Our target is the urease accessory protein UreE from Alteromonas mediterranea: MLLAYTRLSHIHGNIDDSITLDHDTRKKARIKSTTDTGIDIGVFLERGHPLLVGEILKTECGKFIVVKGKAEDVATAIADDWLSFSKICYHLGNRHTSLQIGERWVRFKPDHVLEELAENYGLSINKTPAVFEPESGAYGKSGHNHGHSHSHED

Our starting design is a minibinder of 90 residues: GEQELGRETTALFDENFEDFAEARVKFGEPEFSRALDALANAYFDFLENEEAAEEAGEKEYNGAVIRALMNFRAALYRAMRLLEELKRAQ

The two are predicted to dock like this:
């Protein structure tokens, strides 16, 4: 079993392997999985800092493993105009929904109540599986350094 | 209680994990390498049983969680003993 307890935002070298994980797994501080080339790996990270797509794990033996997103069931709501998009972002955010936000589209875990809400604002729902990368908490997104330790729930 | 023992065992594992990982690379000793693999597997088995019991709404450890915890503890103390032996042989 490979053991990884170091994460990096980038490297100036070659990637040795990859690991493909859905969002719920990337949120865990302790992950048992298999790399994309079939090697067992245990991942041991600090709690409260979800593993991000594109981050690189360094194993104890010095291998570099890139994190990929696994396509999963999602609902993508697409707006024809910025006002409808803005309104739905507000209402879904007010419900504390985990949202991925793009240019006039939002993505969330399938939920018929939220899908109907989006449709009521004129958005079109697309159910095509995709990688889910929701917005992090405001403090987790600030980017000053990961040692802020302000949020514990993320 | 068993939950407190689970927290104590996990804390002890967390305190020693990086030393174990470094020792696998430094010493290259096959028995210790197998012990560390067994420890990692026992740890994840314990986490899996703990999660399953929580999803079932159980407030206390069930028999499967307790068994997984005892296996995790045994693997942890074995790895600690083997590492001490490796360091002493230096």
């Amino acid at each position: 079993m490979l053991l990884a307890y170091t994460r990096l935002s980038h490297i100036h070298g070659n990637i040795d392997d990859s690991i493909t994980l859905d969002h719920d797994t990337r949120k865990k501080a302790r992950i048992k999985s298999t790399t994309d080339t079939g090697i067992d790996i245990g991942v041991f990270l600090e709690r409260g800092h979800p593993l991000l797509v594109g981050e690189i794990l360094k194993t104890e033996c010095g291998k570099f493993i890139v994190v990929k997103g696994k396509a999963e069931d999602v609902a993508t709501a697409i707006a024809d105009d910025w006002l409808s998009f803005s309104k739905i972002c507000y209402h879904l955010g007010n419900r504390h929904t985990s949202l991925q936000i793009g240019e006039r589209w939002v993505r969330f875990k399938p939920d018929h109540v939220l899908e109907e809400l989006a449709e009521n604002y004129g958005l079109s729902i697309n159910k095509t599986p995709a990688v889910f990368e929701p917005e992090s908490g405001a403090y987790g997104k600030s980017g000053h350094n990961h040692g802020h330790s302000h949020s514990h729930e993320d | 209680g068993e939950q407190e023992l689970g927290r104590e065992t996990t804390a002890l594992f967390d305190e020693n994990f990086e030393d174990f990982a470094e020792a696998r690379v430094k010493f290259g000793e096959p028995e210790f390498s197998r012990a560390l693999d067994a420890l990692a597997n026992a740890y994840f088995d314990f986490l899996e049983n703990e999660e399953a019991a929580e999803e079932a709404g159980e407030k206390e450890y069930n028999g499967a969680v307790i068994r997984a915890l005892m296996n995790f503890r045994a693997a942890l103390y074995r790895a600690m003993r083997l590492l001490e032996e490796l360091k002493r042989a230096q």

The site is a patch of strands and loops, where the target offers L3, Y5 and F44 for packing, alongside the charged R30, K32 and E60. From the binder's first helix, F13 and F17 rest on the target's F44, while D14 pairs with R30 and R24 with E60. From its second helix, Y43, L47 and the binder's own F44 gather around the target's R30. All the structures and binding effects we discuss come from computation, with nothing measured.

Each round makes swaps in the best design so far, which we call the parent. We begin with Q3N/E15A/F17L, and predicted binding moves downward. Binder positions 3 and 15 have no lasting hold on the target. At 17, leucine keeps the target's Y5 and F44 but loses L3, and the binder's R24 drops its hydrogen bond to the backbone of target M1. We cannot blame any one swap.

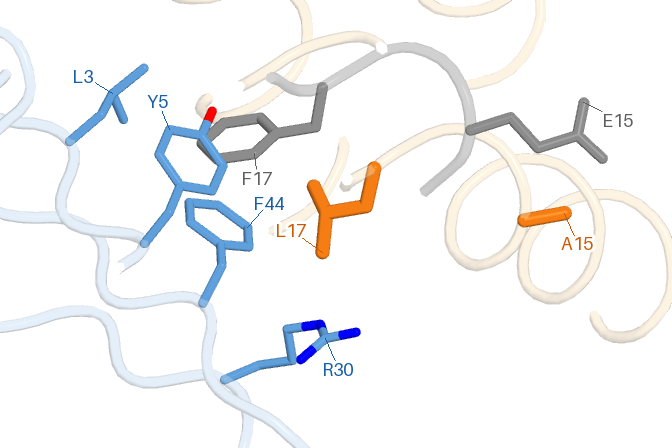
F17L and E15A near target L3, Y5, R30 and F44, with old side chains in gray, new ones in orange and target residues in blue. In every panel, a dashed line is a polar contact in that particular model; the text goes by what most predictions agree on, which may be fewer bonds.

Given A21T, the variant is expected to fall short of the parent. Threonine keeps alanine's contacts with target Y5 and E60 and adds a hydrogen bond to Y5. But its binder neighbors F17, E18 and R24 all give up contacts, so the new bond may come at the cost of how the helix sits.

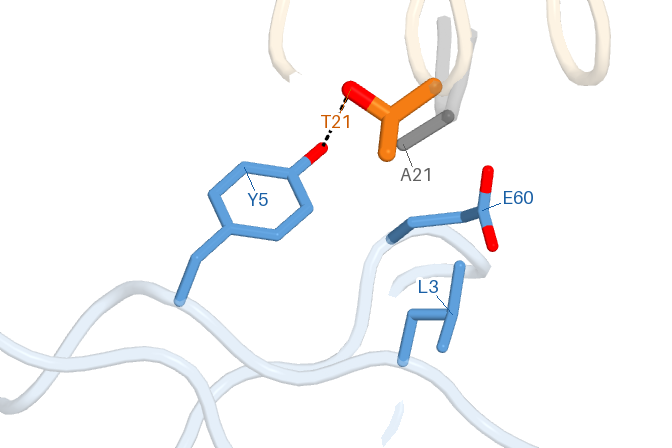
A21T with target L3, Y5 and E60.

The modelled affinity of E18L/N41E comes out far behind the parent's. Binder position 18 lets go of target Y5, and position 41 trades its hydrogen bond to target K32 for a graze of M1. The binder's D37 also ends up near the target's E60, where repulsion between like charges may add to the cost.

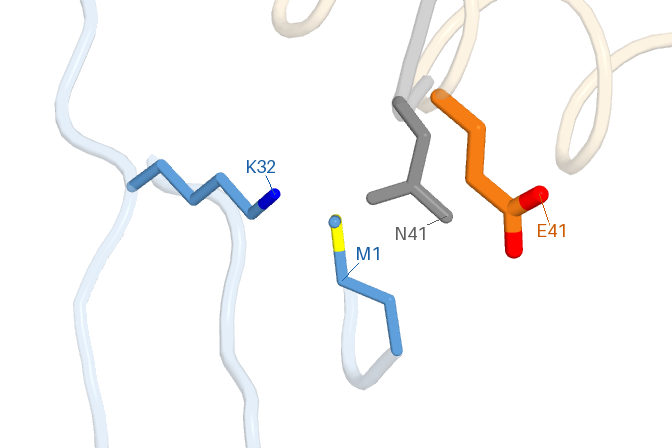
N41E beside target M1 and K32.

With N71R, computed binding drops. This position, on the binder's third helix, has no stable target contact before or after. Elsewhere, binder R24 loses its bond to target M1 and binder L47 leaves target R30, but the contacts don't tell us why.

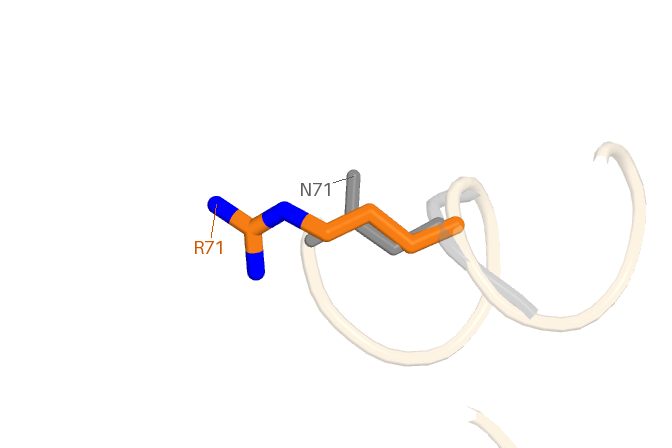
N71R, with no target residue close enough to draw.

A21V/E84A is expected to roughly equal the parent. Valine keeps target Y5 and E60 and also reaches L3, while binder position 84 stays off the interface. A small branched side chain seems tolerated at 21, with no evident benefit, so we keep the starting design.

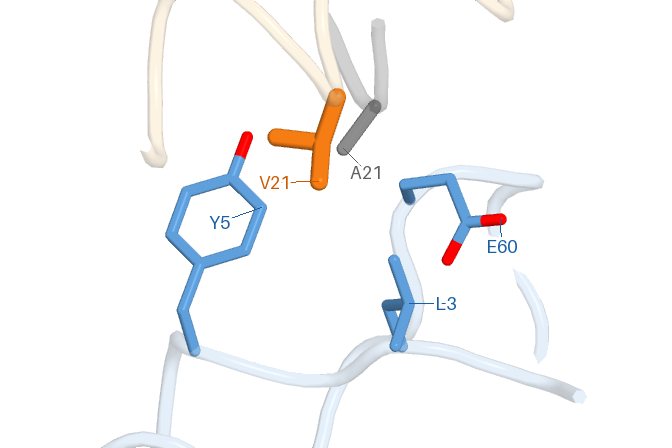
A21V among target L3, Y5 and E60.

For F17I, predicted affinity comes out ahead, and this variant becomes the parent. Phenylalanine lies against target L3, Y5 and F44, whereas isoleucine only brushes L3 and F44, and binder A21 now reaches L3. Perhaps the smaller side chain lets the helix settle, though the contacts alone don't explain the gain.

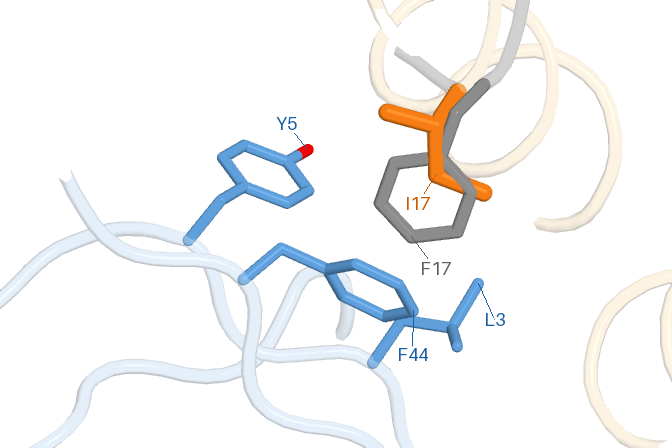
F17I facing target L3, Y5 and F44.

After I17L/E29D, modelled binding edges slightly upward, and we carry both swaps forward. Leucine turns a glancing touch on the target's F44 into steady packing, although binder A21 leaves target L3. Position 29 sits in a binder loop without a regular target partner, so leucine is the likelier cause, but it isn't tested separately here.

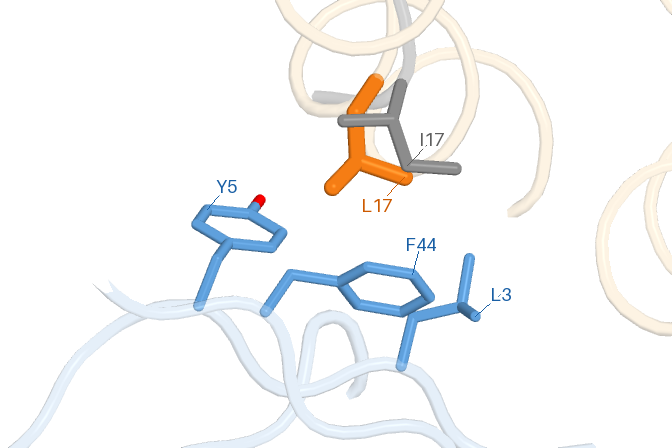
I17L with target L3, Y5 and F44.

Given E18L/A21I, we expect weaker binding than the parent's. Leucine at 18 still meets target Y5, and isoleucine at 21 adds target L3 to Y5 and E60. Meanwhile, binder D37 loses a hydrogen bond to the backbone of target M1. Notice that more hydrophobic contact need not make a better design.

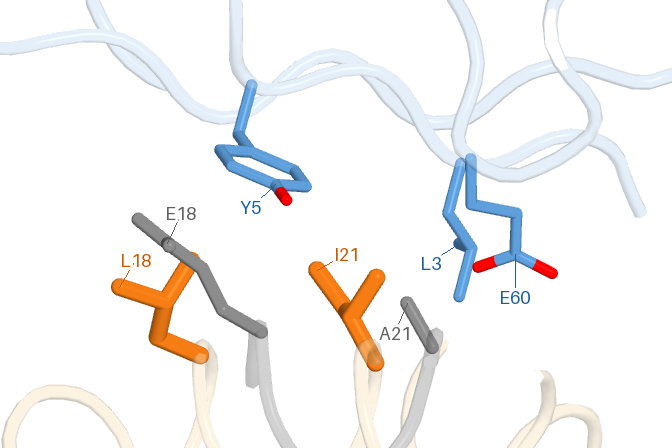
A21I and E18L near target L3, Y5 and E60.

The computed affinity of A40V/D45E/L83V comes out about even, so the parent stays. On the second helix, valine at 40 keeps target M1 and adds L3, while the binder's F44 slips off target G42. Those changes may offset each other. Binder positions 45 and 83 don't engage the target.

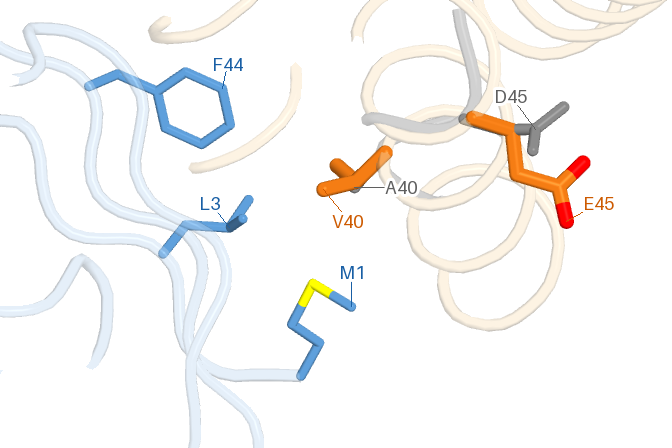
A40V and D45E with target M1, L3 and F44.

With E15A/R24K/A40V, predicted binding moves upward, giving us a new parent. Lysine at 24 preserves arginine's hydrogen bond to the backbone of target M1 and its salt bridge to E60, and also lies against E60. Valine at 40 now spans target M1 and F44, while alanine at 15 stays clear. Either new contact could help, but this round can't divide the credit.

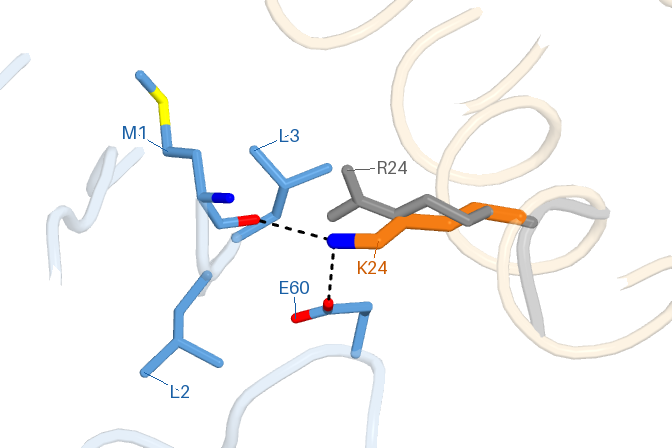
R24K beside target M1, L2, L3 and E60.

K24R, on its own, is expected to fall slightly short of the parent. Arginine keeps the polar links to target M1 and E60 but loses the packing against E60, and binder V40 parts from the target's F44. This isolates a small advantage for lysine, plausibly because its slimmer tip fits more easily.

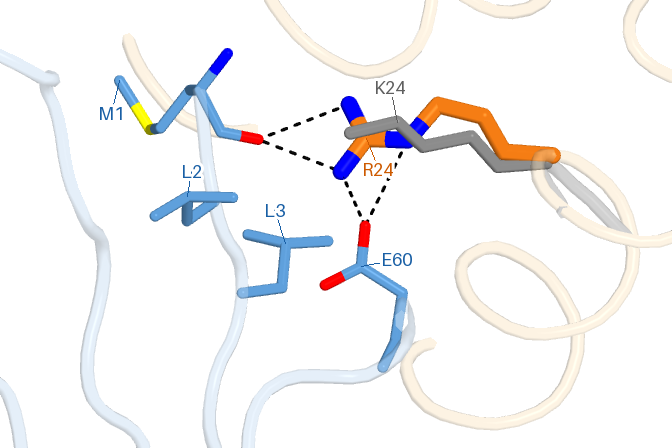
K24R beside target M1, L2, L3 and E60.

For D37I/N41Y, modelled affinity is about level with the parent's. Isoleucine rests on target M1 and L3, where aspartate only skims M1. Tyrosine trades asparagine's hydrogen bond to target K32 for one to target D40, and lies against M1, K32 and D40. Losses along the binder's first helix, including K24's bond to target M1, may cancel these gains. We keep neither swap.

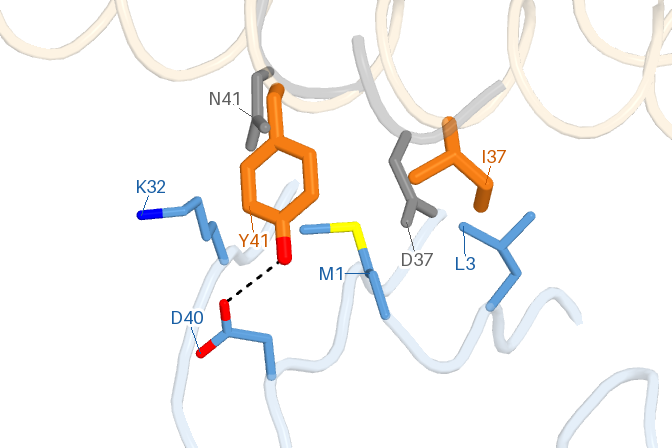
N41Y and D37I with target M1, L3, K32 and D40.

After E18L/K24R, computed binding moves downward. Leucine maintains contact with target Y5, arginine shifts its packing from target E60 to L3, and binder V40 again loses the target's F44. Since K24R alone costs only a little, we can infer that replacing E18 probably costs something too.

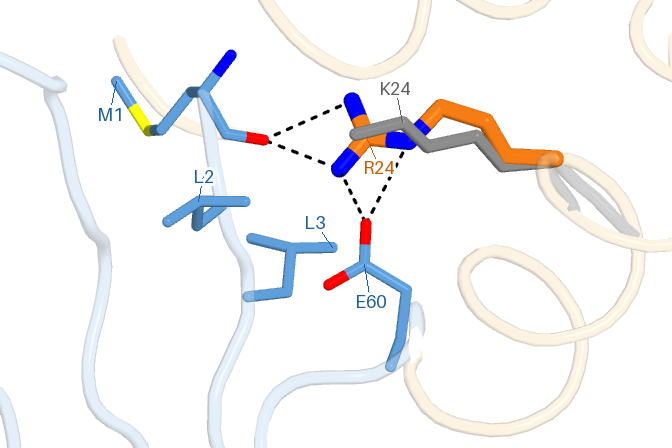
K24R with target M1, L2, L3 and E60 around it.

L17F/R34E/A53L is expected to bind about as well as the parent, which we retain. Phenylalanine regains target L3 and Y5 alongside F44, binder A21 loses target E60, and binder positions 34 and 53 remain out of contact. Any penalty for phenylalanine at 17 may therefore depend on the surrounding sequence, or be masked by the other swaps.

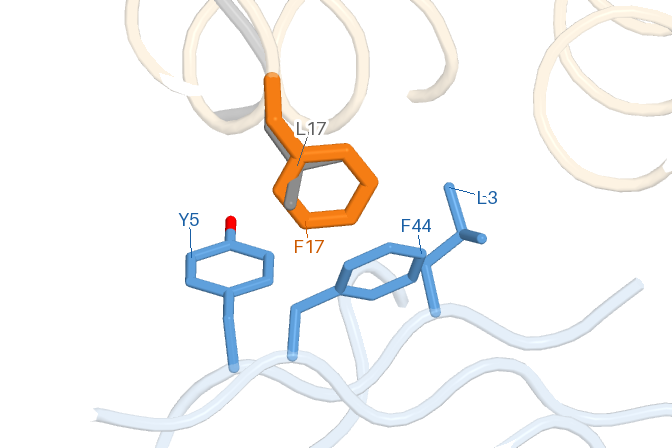
L17F facing target L3, Y5 and F44.

The predicted affinity of D37N/N41E comes out about even, and the parent stands. Position 37 still only grazes target M1. Glutamate at 41 meets M1 and forms a salt bridge with target K32, but sits near target D40, so attraction and repulsion may balance. Recall the large predicted loss with E18L/N41E: the same swap fares differently in different company.

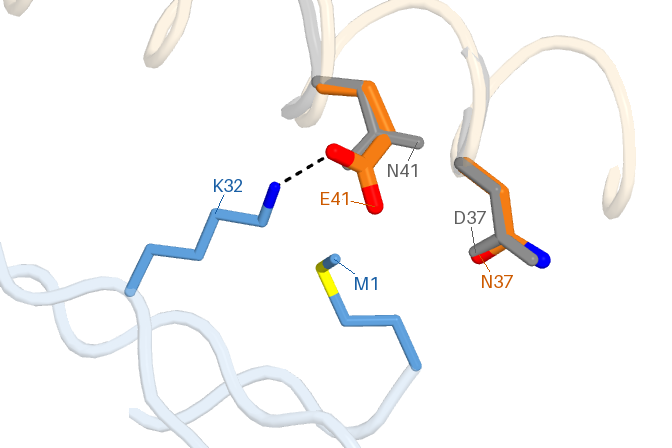
N41E and D37N near target M1 and K32.

With D14W/E18I/N41W, modelled binding falls below the parent's. Tryptophan at 14 covers target R30, F44 and L45 but gives up the salt bridge to R30. Tryptophan at 41 leans on target M1 and K32 without asparagine's hydrogen bond, and isoleucine at 18 keeps target Y5. The added bulk seems not to repay the lost polar pairings, though no swap is isolated.

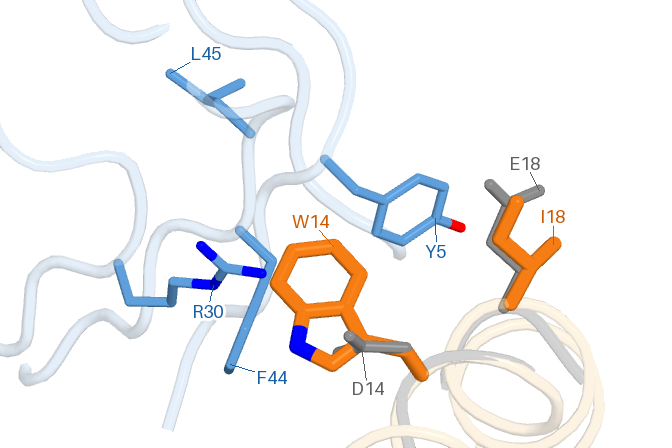
D14W and E18I with target Y5, R30, F44 and L45.

The best design overall therefore carries E15A/F17L/R24K/E29D/A40V. Its interface is modelled with confidence, and it is predicted to bind far better than the start.

Here is its sequence: GEQELGRETTALFDANLEDFAEAKVKFGDPEFSRALDALVNAYFDFLENEEAAEEAGEKEYNGAVIRALMNFRAALYRAMRLLEELKRAQ

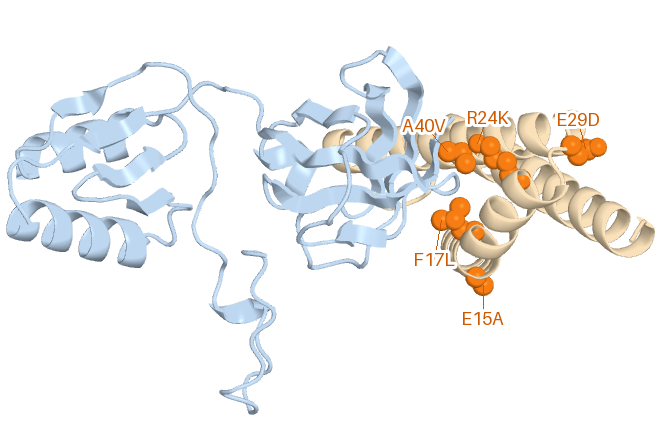
The whole final complex, with the target in pale blue, the binder in pale orange and side chains that differ from the start as orange spheres.

So what does this target want? The predictions favor a hydrophobic center, with binder F13, L17, V40, Y43 and F44 around the target's F44, and binder L36 on target L3. At 17, an aliphatic side chain does well, though its edge over phenylalanine depends on context. Binder Y43, F44 and L47 also enclose target R30, but they, like F13 and L36, are never varied.

Around that center, the favored design has matched polar partners: an acid at 14 for target R30, a hydrogen-bonding side chain at 41 for target K32, and lysine, slightly ahead of arginine, at 24 for target E60 and the M1 backbone. Beside target Y5, it keeps glutamate at 18 and a small nonpolar residue at 21.

The predictions argue against threonine at 21 and, less directly, against isoleucine there or tryptophans at 14 and 41. Every variant with a hydrophobic residue at 18 also fares worse, although each carries other swaps. Above all, they discourage adding bulk for contact's sake when it costs the polar pairings already in place.